# Substitutions in a nanobody designed against cingulin

Target, cingulin: MALIDIIEKQLADTQRKISDLDDAYHHSCCQFEEKLDDLSVRKNKIINMLQETYDAVEYDLRYSNDSSDMMTLNRILDSYHDDLEQAYHKEYYALSAQEEEYRANYIRQRSEHELTFEELQREKKRELMK

Starting nanobody, numbered sequentially rather than by an antibody scheme: QVQLVESGGGLVQPGGSLRLSCAASGFDFDDYDMNWVRQPPGKGLEWVSAITSDGSYTYYADSVEGRFTIIRDNDKKMVYLQMTSLKTEDTAVYYCARVKRPKSGGGSGGLAPEGQGTQVTVSS

Predicted complex (target, then binder):
């Protein structure tokens, strides 16, 4: 196999590595979007459960002359809602940092392959001048 | 041009304290939630803390809650991280960051470091 043919095979292999890396990164971006959507869906499900609990207890207490039970319920539900918002934001920022780490790794790896491709192109040019 | 300049890092013994600073310019700082992220040696990026644009709410990773305090000063365009009870596990390069997420969901997102960071080393 001529040296030019070897260099051209290496160029093709490097381009394939870049293409595979791009496809994996696109897949990872979709997975992060799905994780963020799932986080929002789970938060909304819990919010709906809290509202249903409020409605059920309010209905049962509708004919009561004592408002202290309703005040106690509101304090409890507010506490759960606050805990939910804290948990949601902690996970949201943690996922956002994980997404950035993946992006930074992708950029670094892609740049390494691009440098390899450029070096092979220079080697091919030198060989053709012979 | 967006600039985030971190400072205040150093070498400290376990149990010690440090205060990190982040000077911001080149964007509408008051419109953004601000964050601290860190990168321990040989590891990936880890979220540390966030503060809402108006400073009304703060959030902390479980590993730092109760030890670290995030503060912002919108008049000076500054973010701070007050660190106490430092542990060897807190050794990292610390960056301030904002979320750069496209509204339509495509492209780059997440908490991109935009400065060079400041090194914190906790060692006996």
């Amino acid at each position: 196999m001529a040296l030019i043919d070897i260099i051209e095979k290496q160029l093709a292999d490097t381009q394939r590595k870049i293409s595979d890396l791009d496809d994996a990164y696109h897949h990872s971006c979709c997975q992060f979007e799905e994780k963020l959507d799932d986080l929002s869906v789970r938060k909304n499900k819990i919010i709906n459960m809290l509202q249903e609990t409020y409605d059920a207890v309010e209905y049962d207490l509708r004919y009561s002359n004592d408002s202290s039970d309703m005040m106690t319920l509101n304090r409890i539900l507010d506490s759960y809602h606050d805990d939910l918002e804290q948990a949601y934001h902690k996970e949201y920022y943690a996922l956002s940092a994980q997404e950035e780490e993946y992006r930074a790794n992708y950029i670094r790896q892609r740049s390494e392959h691009e440098l390899t491709f450029e070096e092979l192109q220079r080697e091919k040019k030198r060989e053709l001048m012979k | 041009q967006v600039q985030l300049v971190e400072s205040g890092g150093g070498l400290v013994q376990p149990g010690g304290s440090l205060r990190l600073s982040c000077a911001a310019s080149g964007f509408d700082f008051d419109d953004y939630d601000m964050n601290w992220v860190r990168q321990p040696p040989g590891k990936g990026l880890e979220w540390v803390s966030a503060i809402t644009s108006d400073g009304s709410y703060t959030y902390y990773a479980d590993s730092v809650e109760g030890r670290f305090t995030i503060i912002r000063d919108n008049d000076k365009k500054m973010v701070y991280l007050q660190m106490t009870s430092l542990k060897t596990e807190d050794t990292a390069v610390y960056y301030c960051a904002r979320v750069k997420r496209p509204k339509s969901g495509g492209g780059s997102g997440g908490l991109a470091p935009e400065g060079q960071g400041t090194q914190v080393t906790v060692s006996s």

The structures here are predicted, and every binding outcome is computed from their interfaces rather than measured.

## Round 1: L111Y

Does L111Y reduce the binder's affinity for the target?

Prediction: Yes, sharply, so the starting design remains the reference, our best so far. Binder Leu111 rests against the target's Tyr93, Ser96 and Ala97, sharing a backbone hydrogen bond with Ser96. The variant cannot be placed reliably, perhaps because tyrosine is too bulky to lie so near the helix.

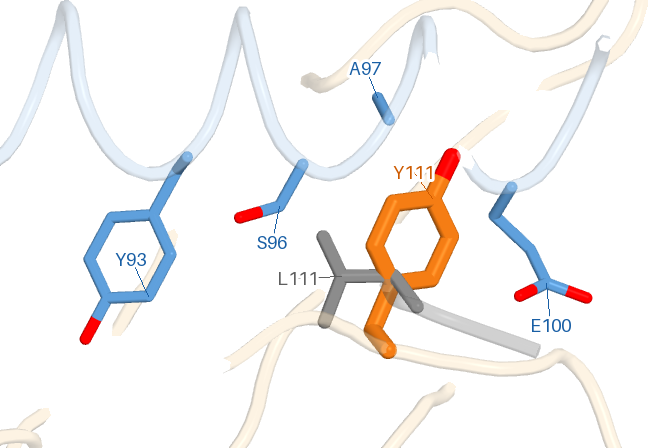
L111Y, with the old side chain gray, the new one orange, and target Tyr93, Ser96, Ala97 and Glu100 blue. Here and below, any dashes link polar atoms that lie close in one sampled model; only those that persist from model to model count as bonds in the text.

## Round 2: T58Q

Does the T58Q variant hold on more tightly?

Prediction: Seemingly not; its grip stays similar, and the reference stands. Binder Thr58 grazes target Gln86, whereas Gln58 forms a backbone hydrogen bond with it. Binder Ala112 meets target Glu100, but binder Leu111 loses its bond to target Ser96, so the changes may cancel.

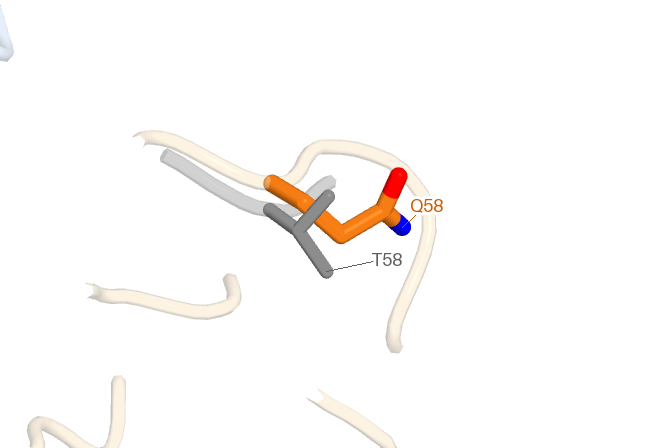
T58Q, with no target residue near enough to draw.

## Round 3: G110N and L111T

True or false: G110N with L111T would cost the nanobody some binding.

Prediction: True, much binding is lost, and neither is kept. Binder Gly110 skims target Ser96, Glu99 and Glu100, next to binder Leu111. No dependable arrangement emerges for the variant. Asparagine may crowd the loop, or threonine may offer too little nonpolar surface.

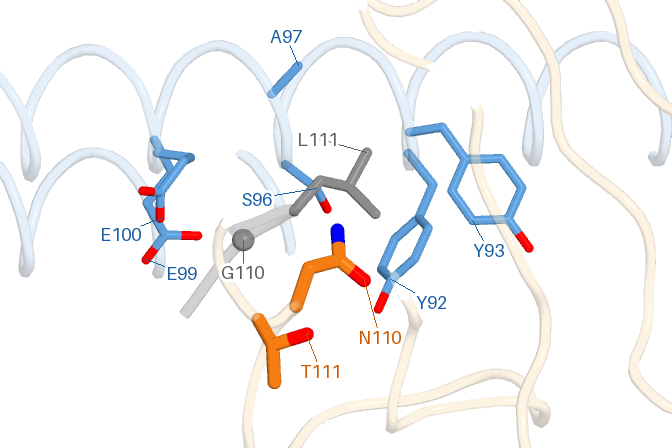
G110N and L111T laid onto the reference pose, near target Tyr93, Ser96, Ala97, Glu99 and Glu100.

## Round 4: P113R

If P113R were made, would binding suffer?

Prediction: No, it would actually improve, and this variant becomes the reference. Binder Pro113 lies against target Glu100. Arginine keeps that contact and pairs its positive charge with the glutamate in a salt bridge, a plausible source of the gain. The nanobody also shifts: its Leu45 reaches target Glu101, its Val99 leaves target Tyr93, and its Arg101 gives up hydrogen bonds to target Tyr92 and Ser96.

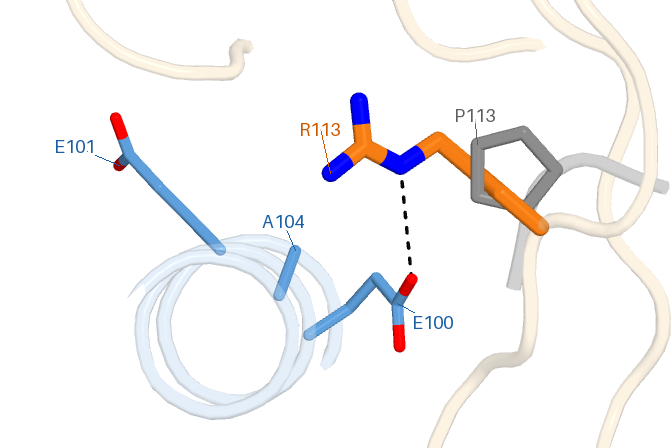
P113R beside target Glu100, Glu101 and Ala104.

## Round 5: K103E

Does K103E reduce affinity?

Prediction: No, it leaves it about as is, and the reference keeps lysine. Neither residue touches the target steadily, which may explain why reversing the charge matters little. Some packing appears elsewhere, and binder Lys100 parts from the similarly charged target Arg103, without clear benefit.

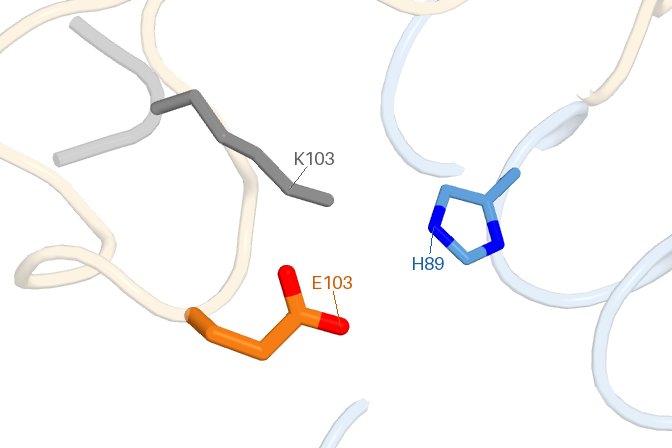
K103E near target His89, with the old binder laid onto the new pose.

## Round 6: R101S and S108I

Does the variant with R101S and S108I hold the target more tightly?

Prediction: Seemingly yes, and both join the reference. Binder Arg101 has no steady partner by now, and serine there only brushes target Tyr92. Binder Ser108 sits against target Tyr92, whereas Ile108 reaches target Cys29, Glu33 and Glu99. Its larger nonpolar side chain may help by spanning two helical stretches, though neither substitution is tested alone.

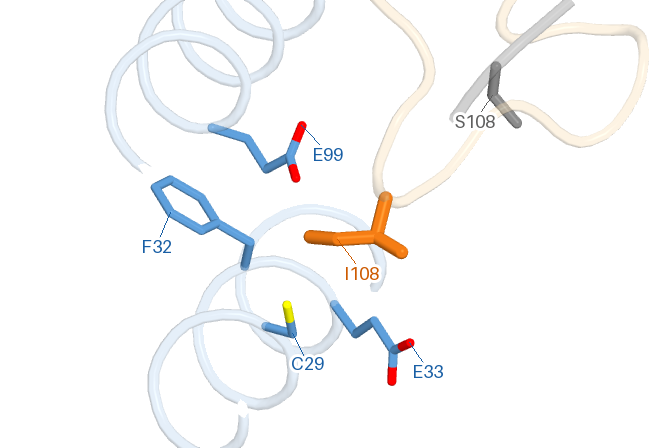
S108I among target Cys29, Phe32, Glu33 and Glu99, with the old binder laid onto the new pose.

## Round 7: I108S and R113P

True or false: I108S with R113P would cost some binding.

Prediction: True, a great deal is lost, and the reference stands. Binder Ser108 keeps none of isoleucine's contacts, and Pro113 only grazes target Glu100, with no salt bridge. R101S is still present, so it apparently cannot sustain the earlier gains by itself.

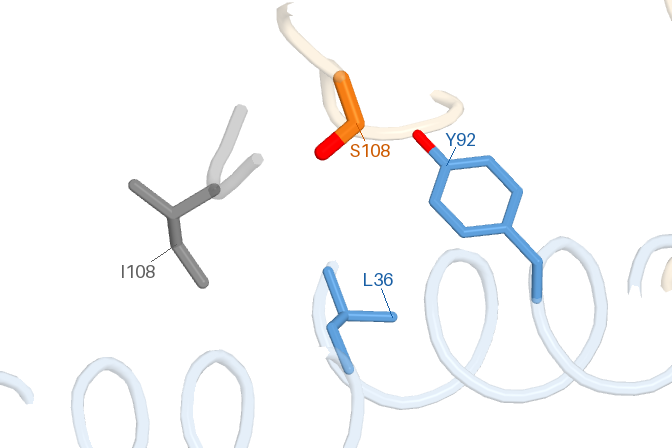
I108S near target Leu36 and Tyr92, with the old binder laid onto the new pose.

## Round 8: A50Y and S101I

If A50Y and S101I were made, would binding suffer?

Prediction: Yes, severely, and both are dropped. Binder Ala50 fits against target Tyr93, while binder Ser101 hardly reaches target Tyr92. The variant's placement is uncertain. A large ring replacing alanine's methyl group could crowd Tyr93, but the isoleucine may also contribute.

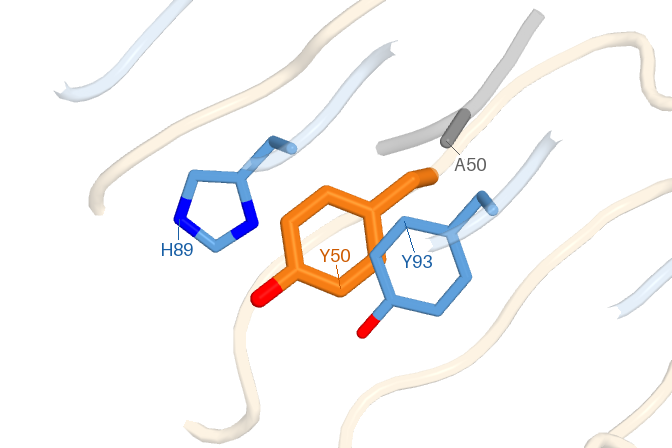
A50Y beside target His89 and Tyr93.

## Round 9: T52S and K103E

Do T52S and K103E together reduce affinity?

Prediction: No, they raise it, and both enter the reference. Binder Ser52 gives up threonine's faint contact with target Tyr93. Binder Glu103, unlike the unengaged lysine, hydrogen-bonds to target His89, despite lying near the negative target Glu85. New backbone hydrogen bonds link binder Tyr60 and Gly107 to target Lys90 and Tyr92, respectively. Since K103E alone changes little in round 5, any benefit from it probably depends on T52S or the loop changes of round 6.

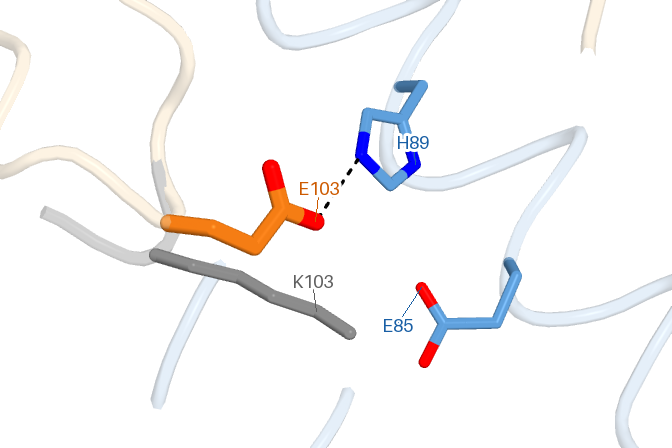
K103E beside target Glu85 and His89.

## Round 10: R113N

Does the R113N variant grip more tightly?

Prediction: Seemingly not; its grip loosens, so arginine stays. The shorter, neutral asparagine loses both the packing and the salt bridge with target Glu100, and binder Leu111 loses a backbone hydrogen bond to target Arg103. As in round 4, reach and positive charge appear to matter.

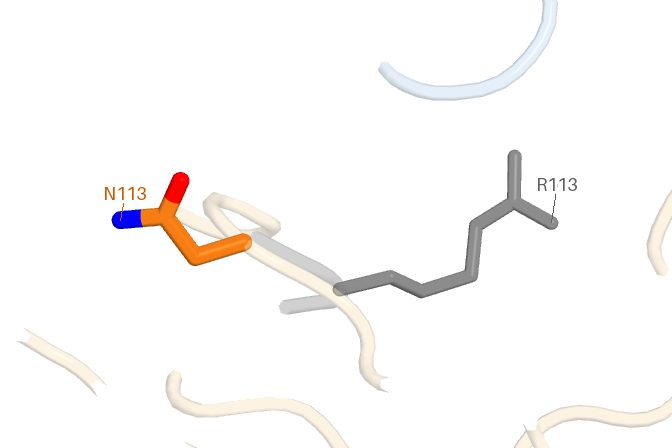
R113N, with the old binder laid onto the new pose and no target residue near enough to draw.

## Round 11: P102M

True or false: P102M would cost some binding.

Prediction: True, binding is lost, and proline stays. Both residues lie against target Tyr88, His89 and Tyr92, but neighbouring binder Glu103 moves away from target Glu85 and loses its bond to target His89. Proline's rigid ring may hold the loop in a useful shape.

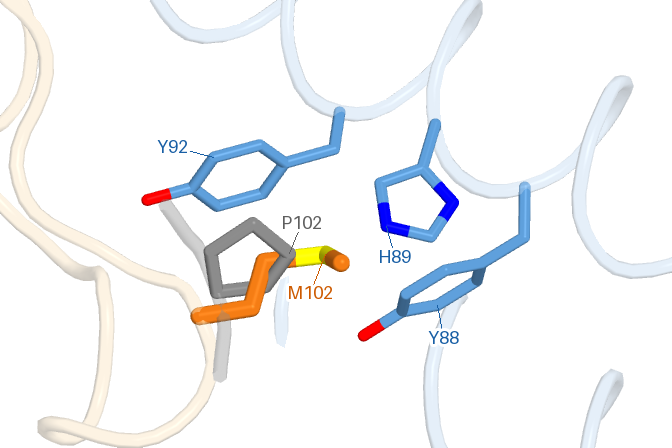
P102M beside target Tyr88, His89 and Tyr92.

## Round 12: P102W and G109W

Would binding suffer with P102W and G109W?

Prediction: Yes, greatly, and the reference stands. Binder Pro102 nestles among the target's aromatic rings, and binder Gly109 makes a backbone hydrogen bond to target Glu99. With two tryptophans, no trustworthy complex emerges. Either could overfill the space or distort the loop.

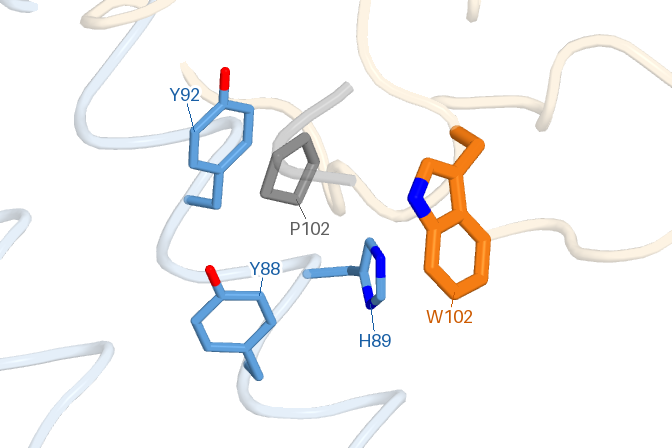
P102W laid onto the reference pose, near target Tyr88, His89 and Tyr92.

## Round 13: Y59F

Does Y59F reduce affinity?

Prediction: No, it stays much the same, and the reference keeps tyrosine. Either ring covers target Gln86, His89, Lys90 and Tyr93, suggesting that the hydroxyl of binder Tyr59 adds little.

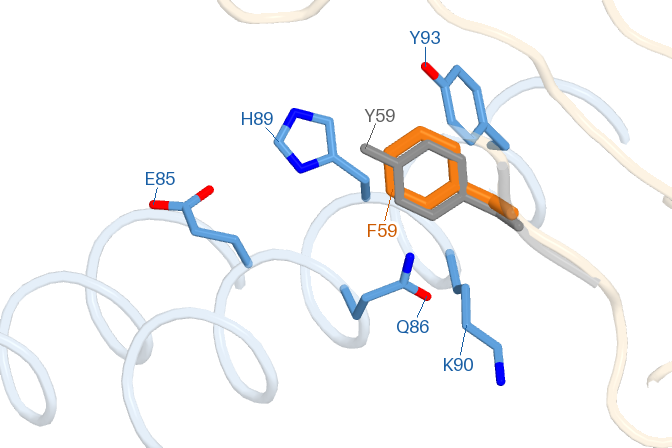
Y59F beside target Gln86, His89, Lys90 and Tyr93.

## Round 14: D33G and L111D

Does the variant with D33G and L111D hold on more tightly?

Prediction: Seemingly not; its grip loosens drastically, and neither is kept. Binder Asp33 touches and hydrogen-bonds to target Tyr93, while binder Leu111 lies along target Ser96, Ala97 and Glu100. The variant has no reliable placement. Glycine removes a bonding side chain, and aspartate may be repelled by target Glu100; either could be responsible.

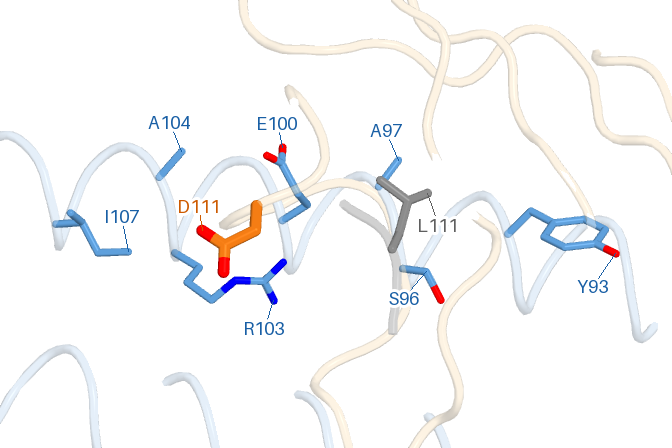
L111D laid onto the reference pose, near target Ser96, Ala97, Glu100 and Arg103.

## Round 15: N35D and G106P

True or false: N35D with G106P would cost some binding.

Prediction: True, the loss is large, and the reference stands. Binder Asp35 keeps asparagine's contact with target Tyr93 and adds hydrogen bonds to it and target His89. Binder Pro106 loses glycine's light touch on target Tyr92. The nanobody sits differently, however, so the new bonds may belong to a poorer overall fit.

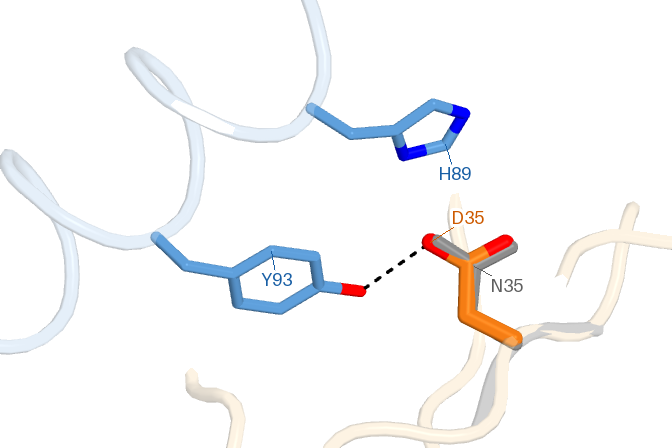
N35D near target His89 and Tyr93, with the old binder laid onto the new pose.

## Round 16: G106D and R113L

If G106D and R113L were made, would binding suffer?

Prediction: Yes, it would, and both are dropped. Binder Leu113 still touches target Glu100, but a backbone hydrogen bond replaces the salt bridge. Binder Asp106 lacks glycine's slight contact with target Tyr92, binder Gly107 loses its bond there, and binder Ile108 leaves target Cys29. Lost charge pairing and a disturbed loop are both plausible causes.

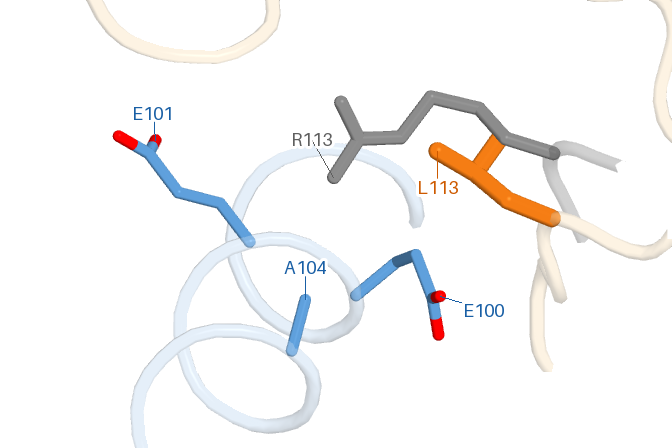
R113L beside target Glu100, Glu101 and Ala104.

## Round 17: Y59S

Does Y59S reduce affinity?

Prediction: Yes, it reduces it, so tyrosine stays. Binder Tyr59 spans target Gln86, His89, Lys90 and Tyr93, whereas serine scarcely reaches Tyr93. Binder Thr58 also loses its backbone hydrogen bond to target Gln86. Together with Y59F, this suggests that the ring is what counts.

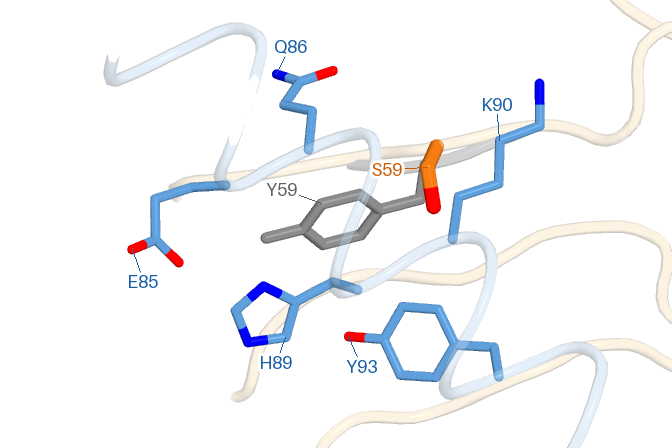
Y59S beside target Gln86, His89, Lys90 and Tyr93.

## T52S, R101S, K103E, S108I and P113R together

The best design carries these substitutions and is predicted to bind far better than the start, in a confidently modelled complex.

Its sequence: QVQLVESGGGLVQPGGSLRLSCAASGFDFDDYDMNWVRQPPGKGLEWVSAISSDGSYTYYADSVEGRFTIIRDNDKKMVYLQMTSLKTEDTAVYYCARVKSPESGGGIGGLAREGQGTQVTVSS

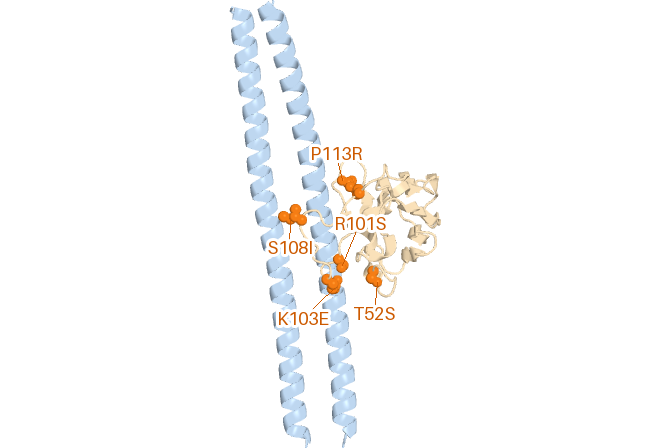
The whole complex, with cingulin pale blue, the nanobody pale orange and its substituted side chains as orange spheres.

So what does this target want from a binder? The predictions favor close packing along its helix from Gln86 to Arg103. Target Tyr93 is central, surrounded by binder Asp33, Asn35, Trp47, Ala50, Tyr59 and Val99. On either side, salt bridges pair binder Asp62 with target Lys90 and binder Arg113 with target Glu100.

On the binder, single substitutions favor a long, positive side chain at 113, an aromatic ring at 59, proline at 102 and leucine at 111. Paired substitutions suggest, less firmly, a nonpolar side chain at 108 and a hydrogen-bond partner for target His89 at 103.

The predictions argue against removing the binder's charge at 113 or its ring at 59, and every variant replacing Leu111 fares far worse. They also counsel caution with bulk at binder position 50, changes to Asp33 or Asn35, and replacement of Gly106, Gly109 or Gly110, although each of those warnings rests on paired substitutions.